# Sequence changes in an antibody against a phosphopantetheine-binding protein

The target was a phosphopantetheine-binding protein from Ktedonobacter.

Target sequence: MAKDSGQATVSSRVYEILRPYAEGIALTPETHLSDDLNIDSIELVEVGVALEKEFSNKRFTITGLKSCPTVQDLVKLVEQTVAAEQVQSV

Starting antibody Fv, numbered sequentially along each chain: VH: EVKLQESGAELVKPGASVKLSCKASGYITNSARMDWVKQRPGQGLEWIGNIKLSNGATNYNEKFKNKATLTVDTSSSTAYMQLSSLTSDDSAVYYCARRQLILTDSSRILDRFWGQGTSVTVSS VL: DIVMTQSQKFMSTSVGDRVSITCKASQNVDFMLSWYQQKPGKSPKPLIYWASTRYTGVPDRFTGSRSGTDFTLTISNVQSEDLADYFCEQYWSSPATFGAGTKLELK

The effect of each change was inferred from a predicted complex, so structures and outcomes alike were computed, not measured.

Step 1. Heavy-chain S31D, in CDR-H1, decreased predicted affinity. The serine had only grazed target D40, S41 and I42. With aspartate there, the antibody could not be placed reliably on the target, so contacts offered no explanation. The starting design was retained.

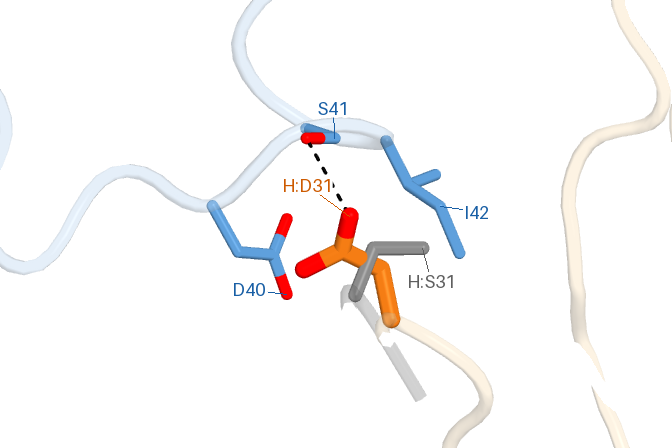
Heavy-chain S31D near target D40, S41 and I42, with the old side chain in gray, the new one in orange and target residues in blue. These views use one predicted model apiece and draw its polar contacts as dashes; a bond that most other predictions lack is treated as absent in the text.

Step 2. Heavy-chain S31D was combined with heavy-chain A57N in CDR-H2 and light-chain S94R in CDR-L3, and the design ranked better than the start. Three marginal contacts became definite ones: heavy-chain D31 hydrogen-bonded to target S41, heavy-chain N57 hydrogen-bonded to target N38, and light-chain R94 formed salt bridges with target E23 and E43. The pose also shifted, bringing light-chain F31 against target K53 and light-chain W50 against target V45. Since S31D alone had ranked worse, the gain probably depended on one or both of its companions, whose longer polar side chains reached new partners. All three changes were carried forward.

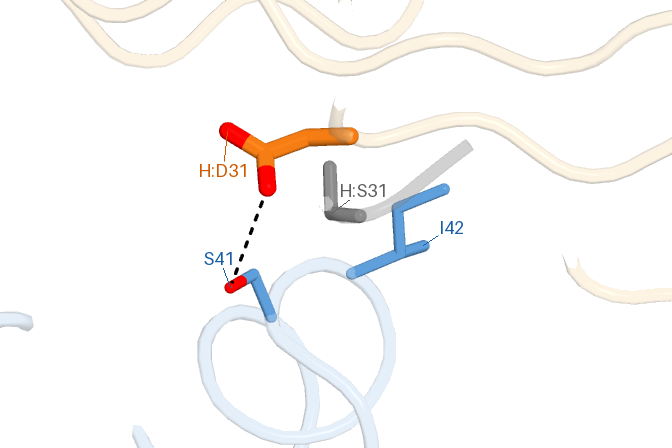
Heavy-chain S31D beside target S41 and I42.

Step 3. Heavy-chain D31S and R33K, both in CDR-H1, ranked worse than the best design so far. Heavy-chain D31 had bonded to target S41, and heavy-chain R33 had formed salt bridges with target D40 and E43. Lysine kept the positive charge while offering fewer hydrogen-bonding groups, but the variant's pose was too uncertain to show whether that mattered.

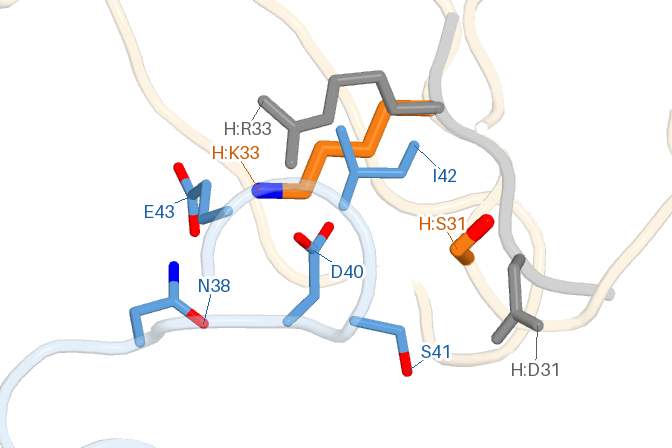
Heavy-chain R33K and D31S, overlaid on the earlier design's pose, with target N38, D40, S41, I42 and E43.

Step 4. Heavy-chain A32S, in CDR-H1, increased predicted affinity. The alanine had brushed target I42, and the serine made no consistent target contact, but its neighbours adjusted. Heavy-chain D31 gained packing against target D40 and a hydrogen bond to the backbone of target S41. Heavy-chain R33 bonded to the backbone of target N38, though it no longer packed against target E43. The added hydroxyl may therefore have acted indirectly, through the shape of the loop. The change was kept.

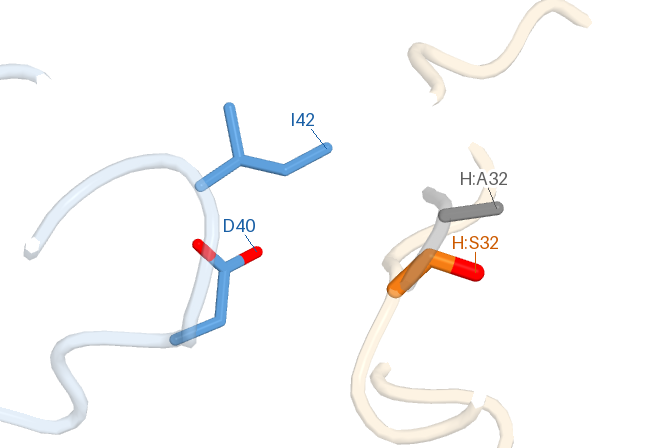
Heavy-chain A32S near target D40 and I42.

Step 5. With heavy-chain K52Y in CDR-H2 and heavy-chain L101M and R108N in CDR-H3, predicted affinity decreased sharply. The tyrosine stayed against target D40 and added a hydrogen bond to target E43, while the methionine preserved the packing with target I42 and V45. The asparagine still touched target V45 but lost the arginine's salt bridge to target E52. The CDR-H1 contacts gained in step 4 also disappeared. Removing two positive charges opposite an acidic surface was a plausible cause, although no single change was isolated.

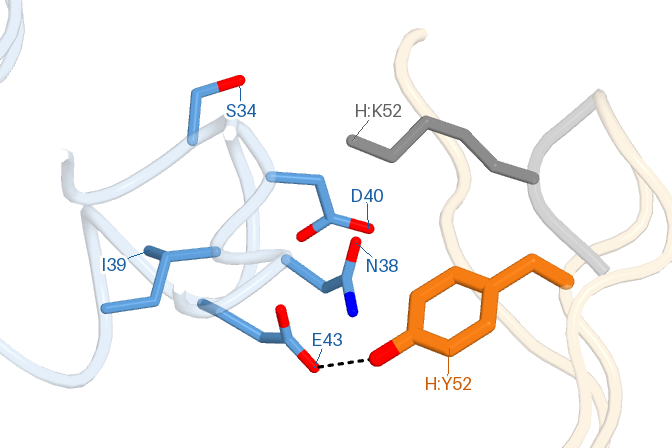
Heavy-chain K52Y with target S34, N38, I39, D40 and E43.

Step 6. Heavy-chain D31A with light-chain R94P ranked far worse. Alanine lost the hydrogen bond to the backbone of target S41 and only skimmed that residue and target D40. Proline, uncharged and far shorter than arginine, gave up the salt bridges to target E23 and E43. Either loss of polar contact could have contributed.

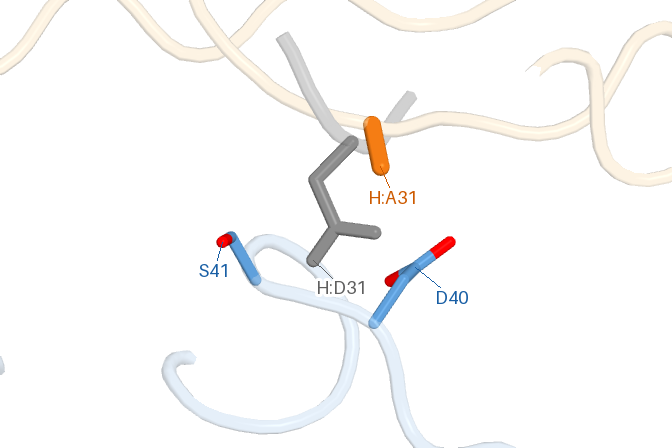
Heavy-chain D31A beside target D40 and S41.

Step 7. Heavy-chain D31S, paired with heavy-chain R99Q in CDR-H3, brought a large decrease in predicted affinity. The serine kept only a faint contact with target S41, in place of the aspartate's packing and hydrogen bond. The glutamine still lay against target I42 but could not replace the arginine's salt bridge to target E46. As in step 6, a hydrogen bond and a charge pairing were lost together, so their costs could not be separated.

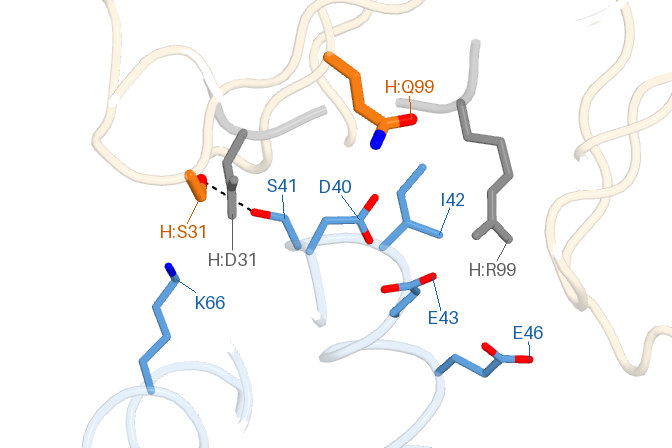
Heavy-chain D31S and R99Q with target D40, S41, I42, E43, E46 and K66.

Step 8. The design carrying heavy-chain D31T and, in CDR-H3, heavy-chain L110Y ranked far worse. The aspartate had engaged target D40 and S41, while the leucine had lightly touched target I42. A branched threonine or a bulky tyrosine might have fitted poorly, but no dependable pose emerged to test that idea.

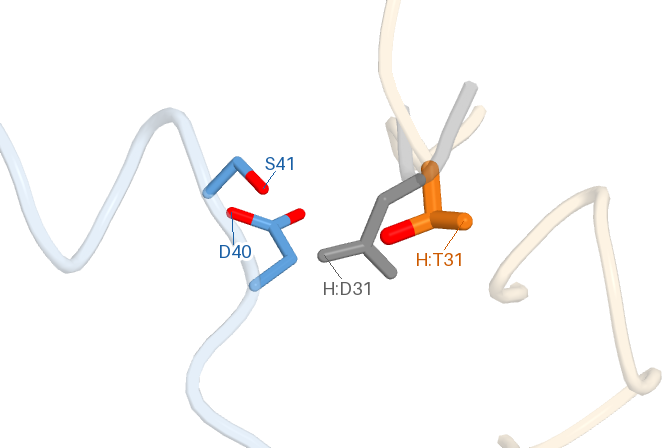
Heavy-chain D31T near target D40 and S41.

Step 9. Heavy-chain S106Y, in CDR-H3, decreased predicted affinity. The serine had been just within reach of target R59, and the larger tyrosine found no stable partner. Heavy-chain L101 gained contact with target S41, but the CDR-H1 contacts from step 4 were lost, suggesting that extra bulk at the edge disturbed the fit elsewhere.

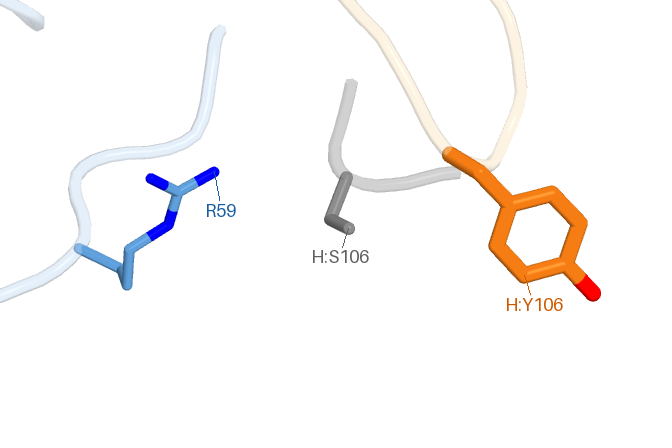
Heavy-chain S106Y near target R59.

Step 10. Together, heavy-chain R108S and light-chain R94K ranked worse. The serine remained against target V45 but lost the salt bridge to target E52. The lysine paired with target E23 alone, whereas arginine, with its broader charged group, had also reached target E43. Hydrogen bonds from heavy-chain R33 and N59 to target N38 were lost too, and this thinner polar network probably accounted for the result.

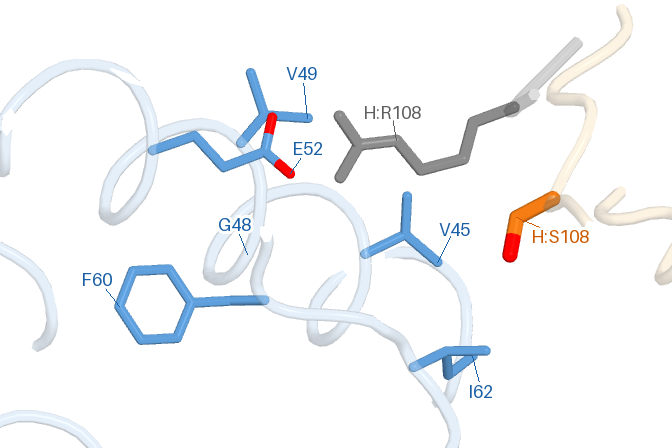
Heavy-chain R108S with target V45, G48, V49, E52, F60 and I62.

Step 11. When heavy-chain R33A was joined by light-chain Y91W in CDR-L3, predicted affinity decreased. The arginine had hydrogen-bonded to target N38 and formed salt bridges with target D40 and E43, whereas alanine offered only a bond from its own backbone to target D40. The light-chain tyrosine had grazed target E46, and tryptophan made no lasting contact. Heavy-chain D31 also lost its hold on target D40 and S41. New contacts, including those of heavy-chain N30 and S32 with target I42, apparently did not compensate.

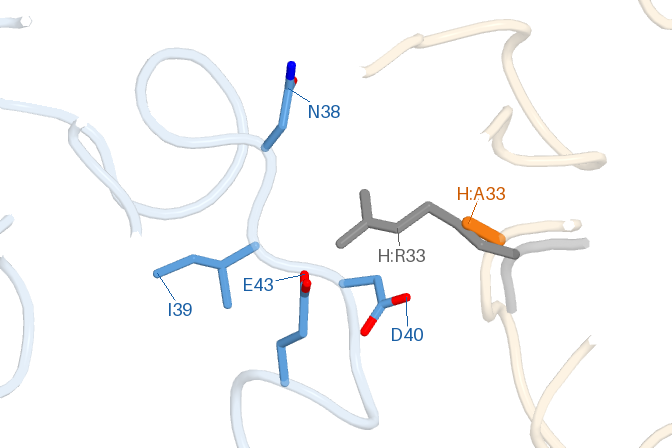
Heavy-chain R33A with target N38, I39, D40 and E43.

Step 12. Light-chain Y91E on its own ranked far worse. It put a negative charge where the tyrosine had sat close to target E46. Repulsion or the loss of the aromatic ring's support could have been responsible, but the predicted pose was too unreliable to tell.

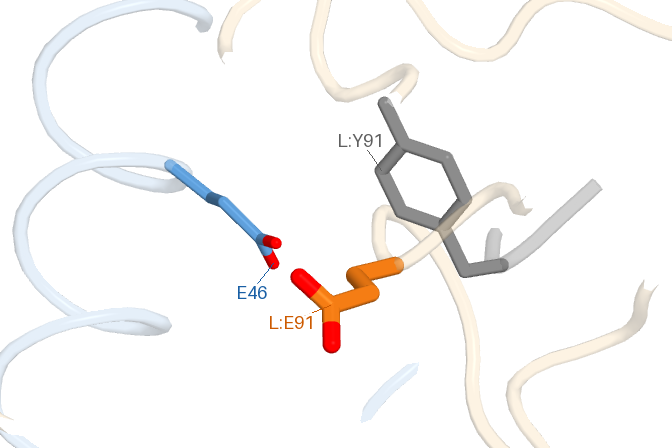
Light-chain Y91E near target E46.

Step 13. Heavy-chain R99G with light-chain Y91L decreased predicted affinity. Lacking a side chain, glycine lost the salt bridge to target E46 and most of the contact with target I42. The leucine had no steady target partner, and heavy-chain D31 came away from target D40 and S41, although heavy-chain N55 and N57 gained contacts with target N38. Taken with step 7, this hinted that target E46 was best met by a positive charge.

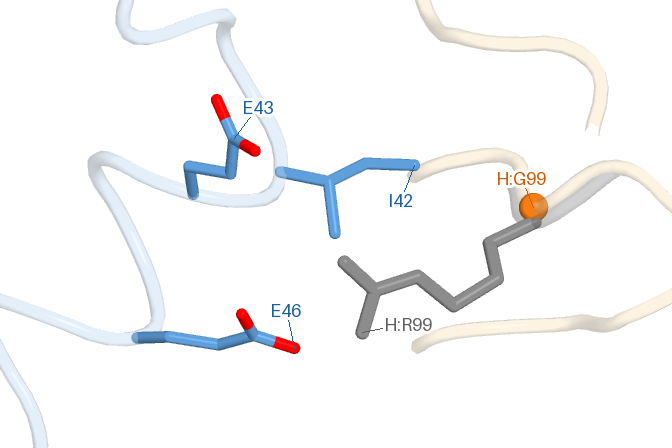
Heavy-chain R99G with target I42, E43 and E46.

Step 14. The combination of heavy-chain N30I and S32T in CDR-H1 with heavy-chain N57D in CDR-H2 ranked worse. The first two positions had no steady target contact before or after, and the aspartate lost what had become a slight contact with target N38. The clearer losses were indirect: hydrogen bonds from heavy-chain D31 to target S41 and from heavy-chain R33 to target N38. The branched side chains may have altered the loop, or the added negative charge may have suited this acidic region poorly.

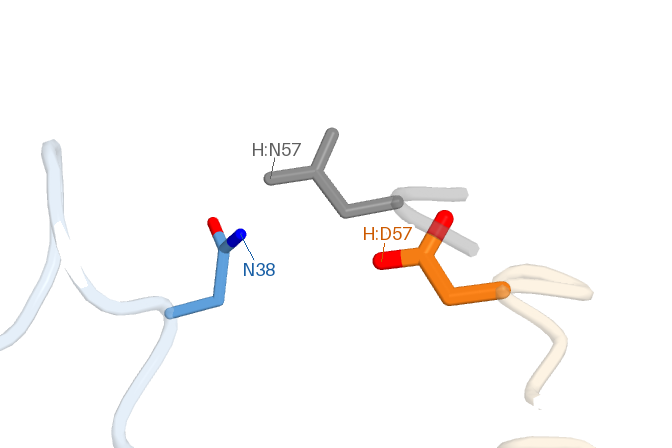
Heavy-chain N57D near target N38.

Step 15. With heavy-chain R33Q and light-chain W92Y in CDR-L3, predicted affinity increased. The glutamine gave up the arginine's salt bridges and its bonds to target N38, instead hydrogen-bonding to target D40 and resting against target D40 and I42. Heavy-chain K52 took up the vacated partners, bonding to the backbone of target N38 and forming a salt bridge with target E43. This exchange may have outweighed the loss of some heavy-chain D31 and N59 contacts. The light-chain tyrosine lay against target P20, as tryptophan had. Neither change was tested alone, and both were carried forward.

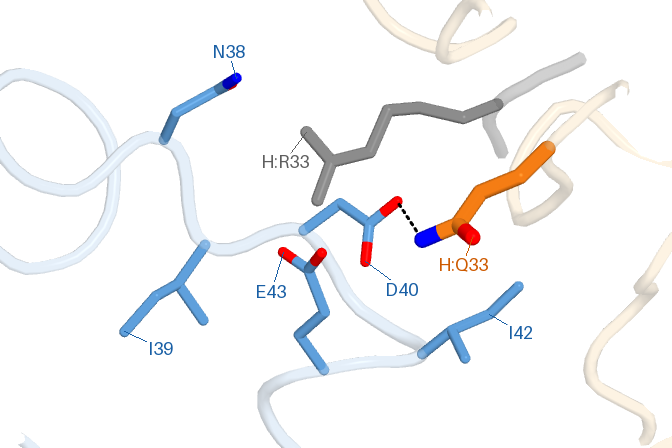
Heavy-chain R33Q with target N38, I39, D40, I42 and E43.

Step 16. Heavy-chain L103Y, in CDR-H3, left predicted affinity about the same. The tyrosine preserved the leucine's packing against target I62 and added a hydrogen bond to target K66. That bond may have gained little because it replaced similar bonds to water. The best design so far kept its leucine.

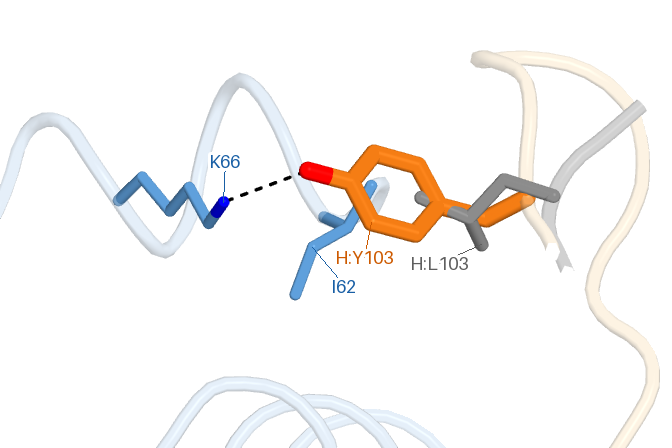
Heavy-chain L103Y beside target I62 and K66.

The best design overall came from step 15. It carried heavy-chain S31D, A32S, R33Q and A57N with light-chain W92Y and S94R, ranked far better than the start, and had a confidently predicted interface.

Final sequence: VH: EVKLQESGAELVKPGASVKLSCKASGYITNDSQMDWVKQRPGQGLEWIGNIKLSNGNTNYNEKFKNKATLTVDTSSSTAYMQLSSLTSDDSAVYYCARRQLILTDSSRILDRFWGQGTSVTVSS VL: DIVMTQSQKFMSTSVGDRVSITCKASQNVDFMLSWYQQKPGKSPKPLIYWASTRYTGVPDRFTGSRSGTDFTLTISNVQSEDLADYFCEQYYSRPATFGAGTKLELK

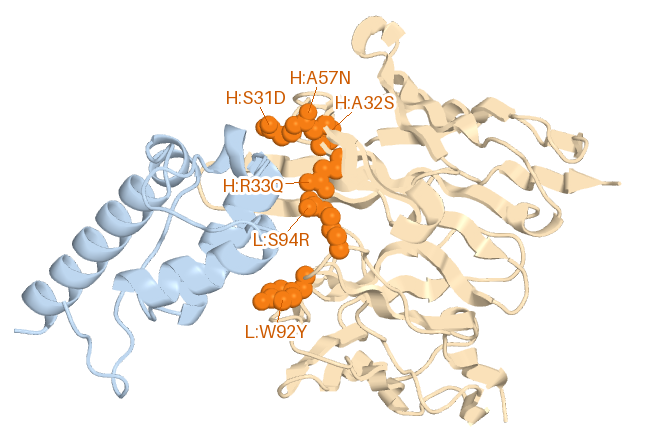
The whole final complex, with the target in pale blue, the antibody in pale orange and side chains that differ from the start as orange spheres.

The predictions favored long, positively charged side chains opposite the target's glutamates: light-chain R94 for target E23 and E43, and heavy-chain K52, R99 and R108 for target E43, E46 and E52, respectively. The target's nonpolar surface suited leucines and aromatic rings. Heavy-chain L101, L103 and L110 covered target I42, V45 and I62, while light-chain F31, W50 and Y92 covered target P20, V45, V49 and A50. Along target N38 to S41, the preference was for hydrogen-bonding side chains, namely heavy-chain D31, Q33 and N57, with heavy-chain S32 apparently helping indirectly. That aspartate was favored only in combination with other changes.

The predictions disfavored designs that stripped away those glutamate pairings or replaced heavy-chain D31 once it was established, though this evidence came from combined changes. Single changes argued against glutamate at light-chain position 91 and a bulky tyrosine at heavy-chain position 106.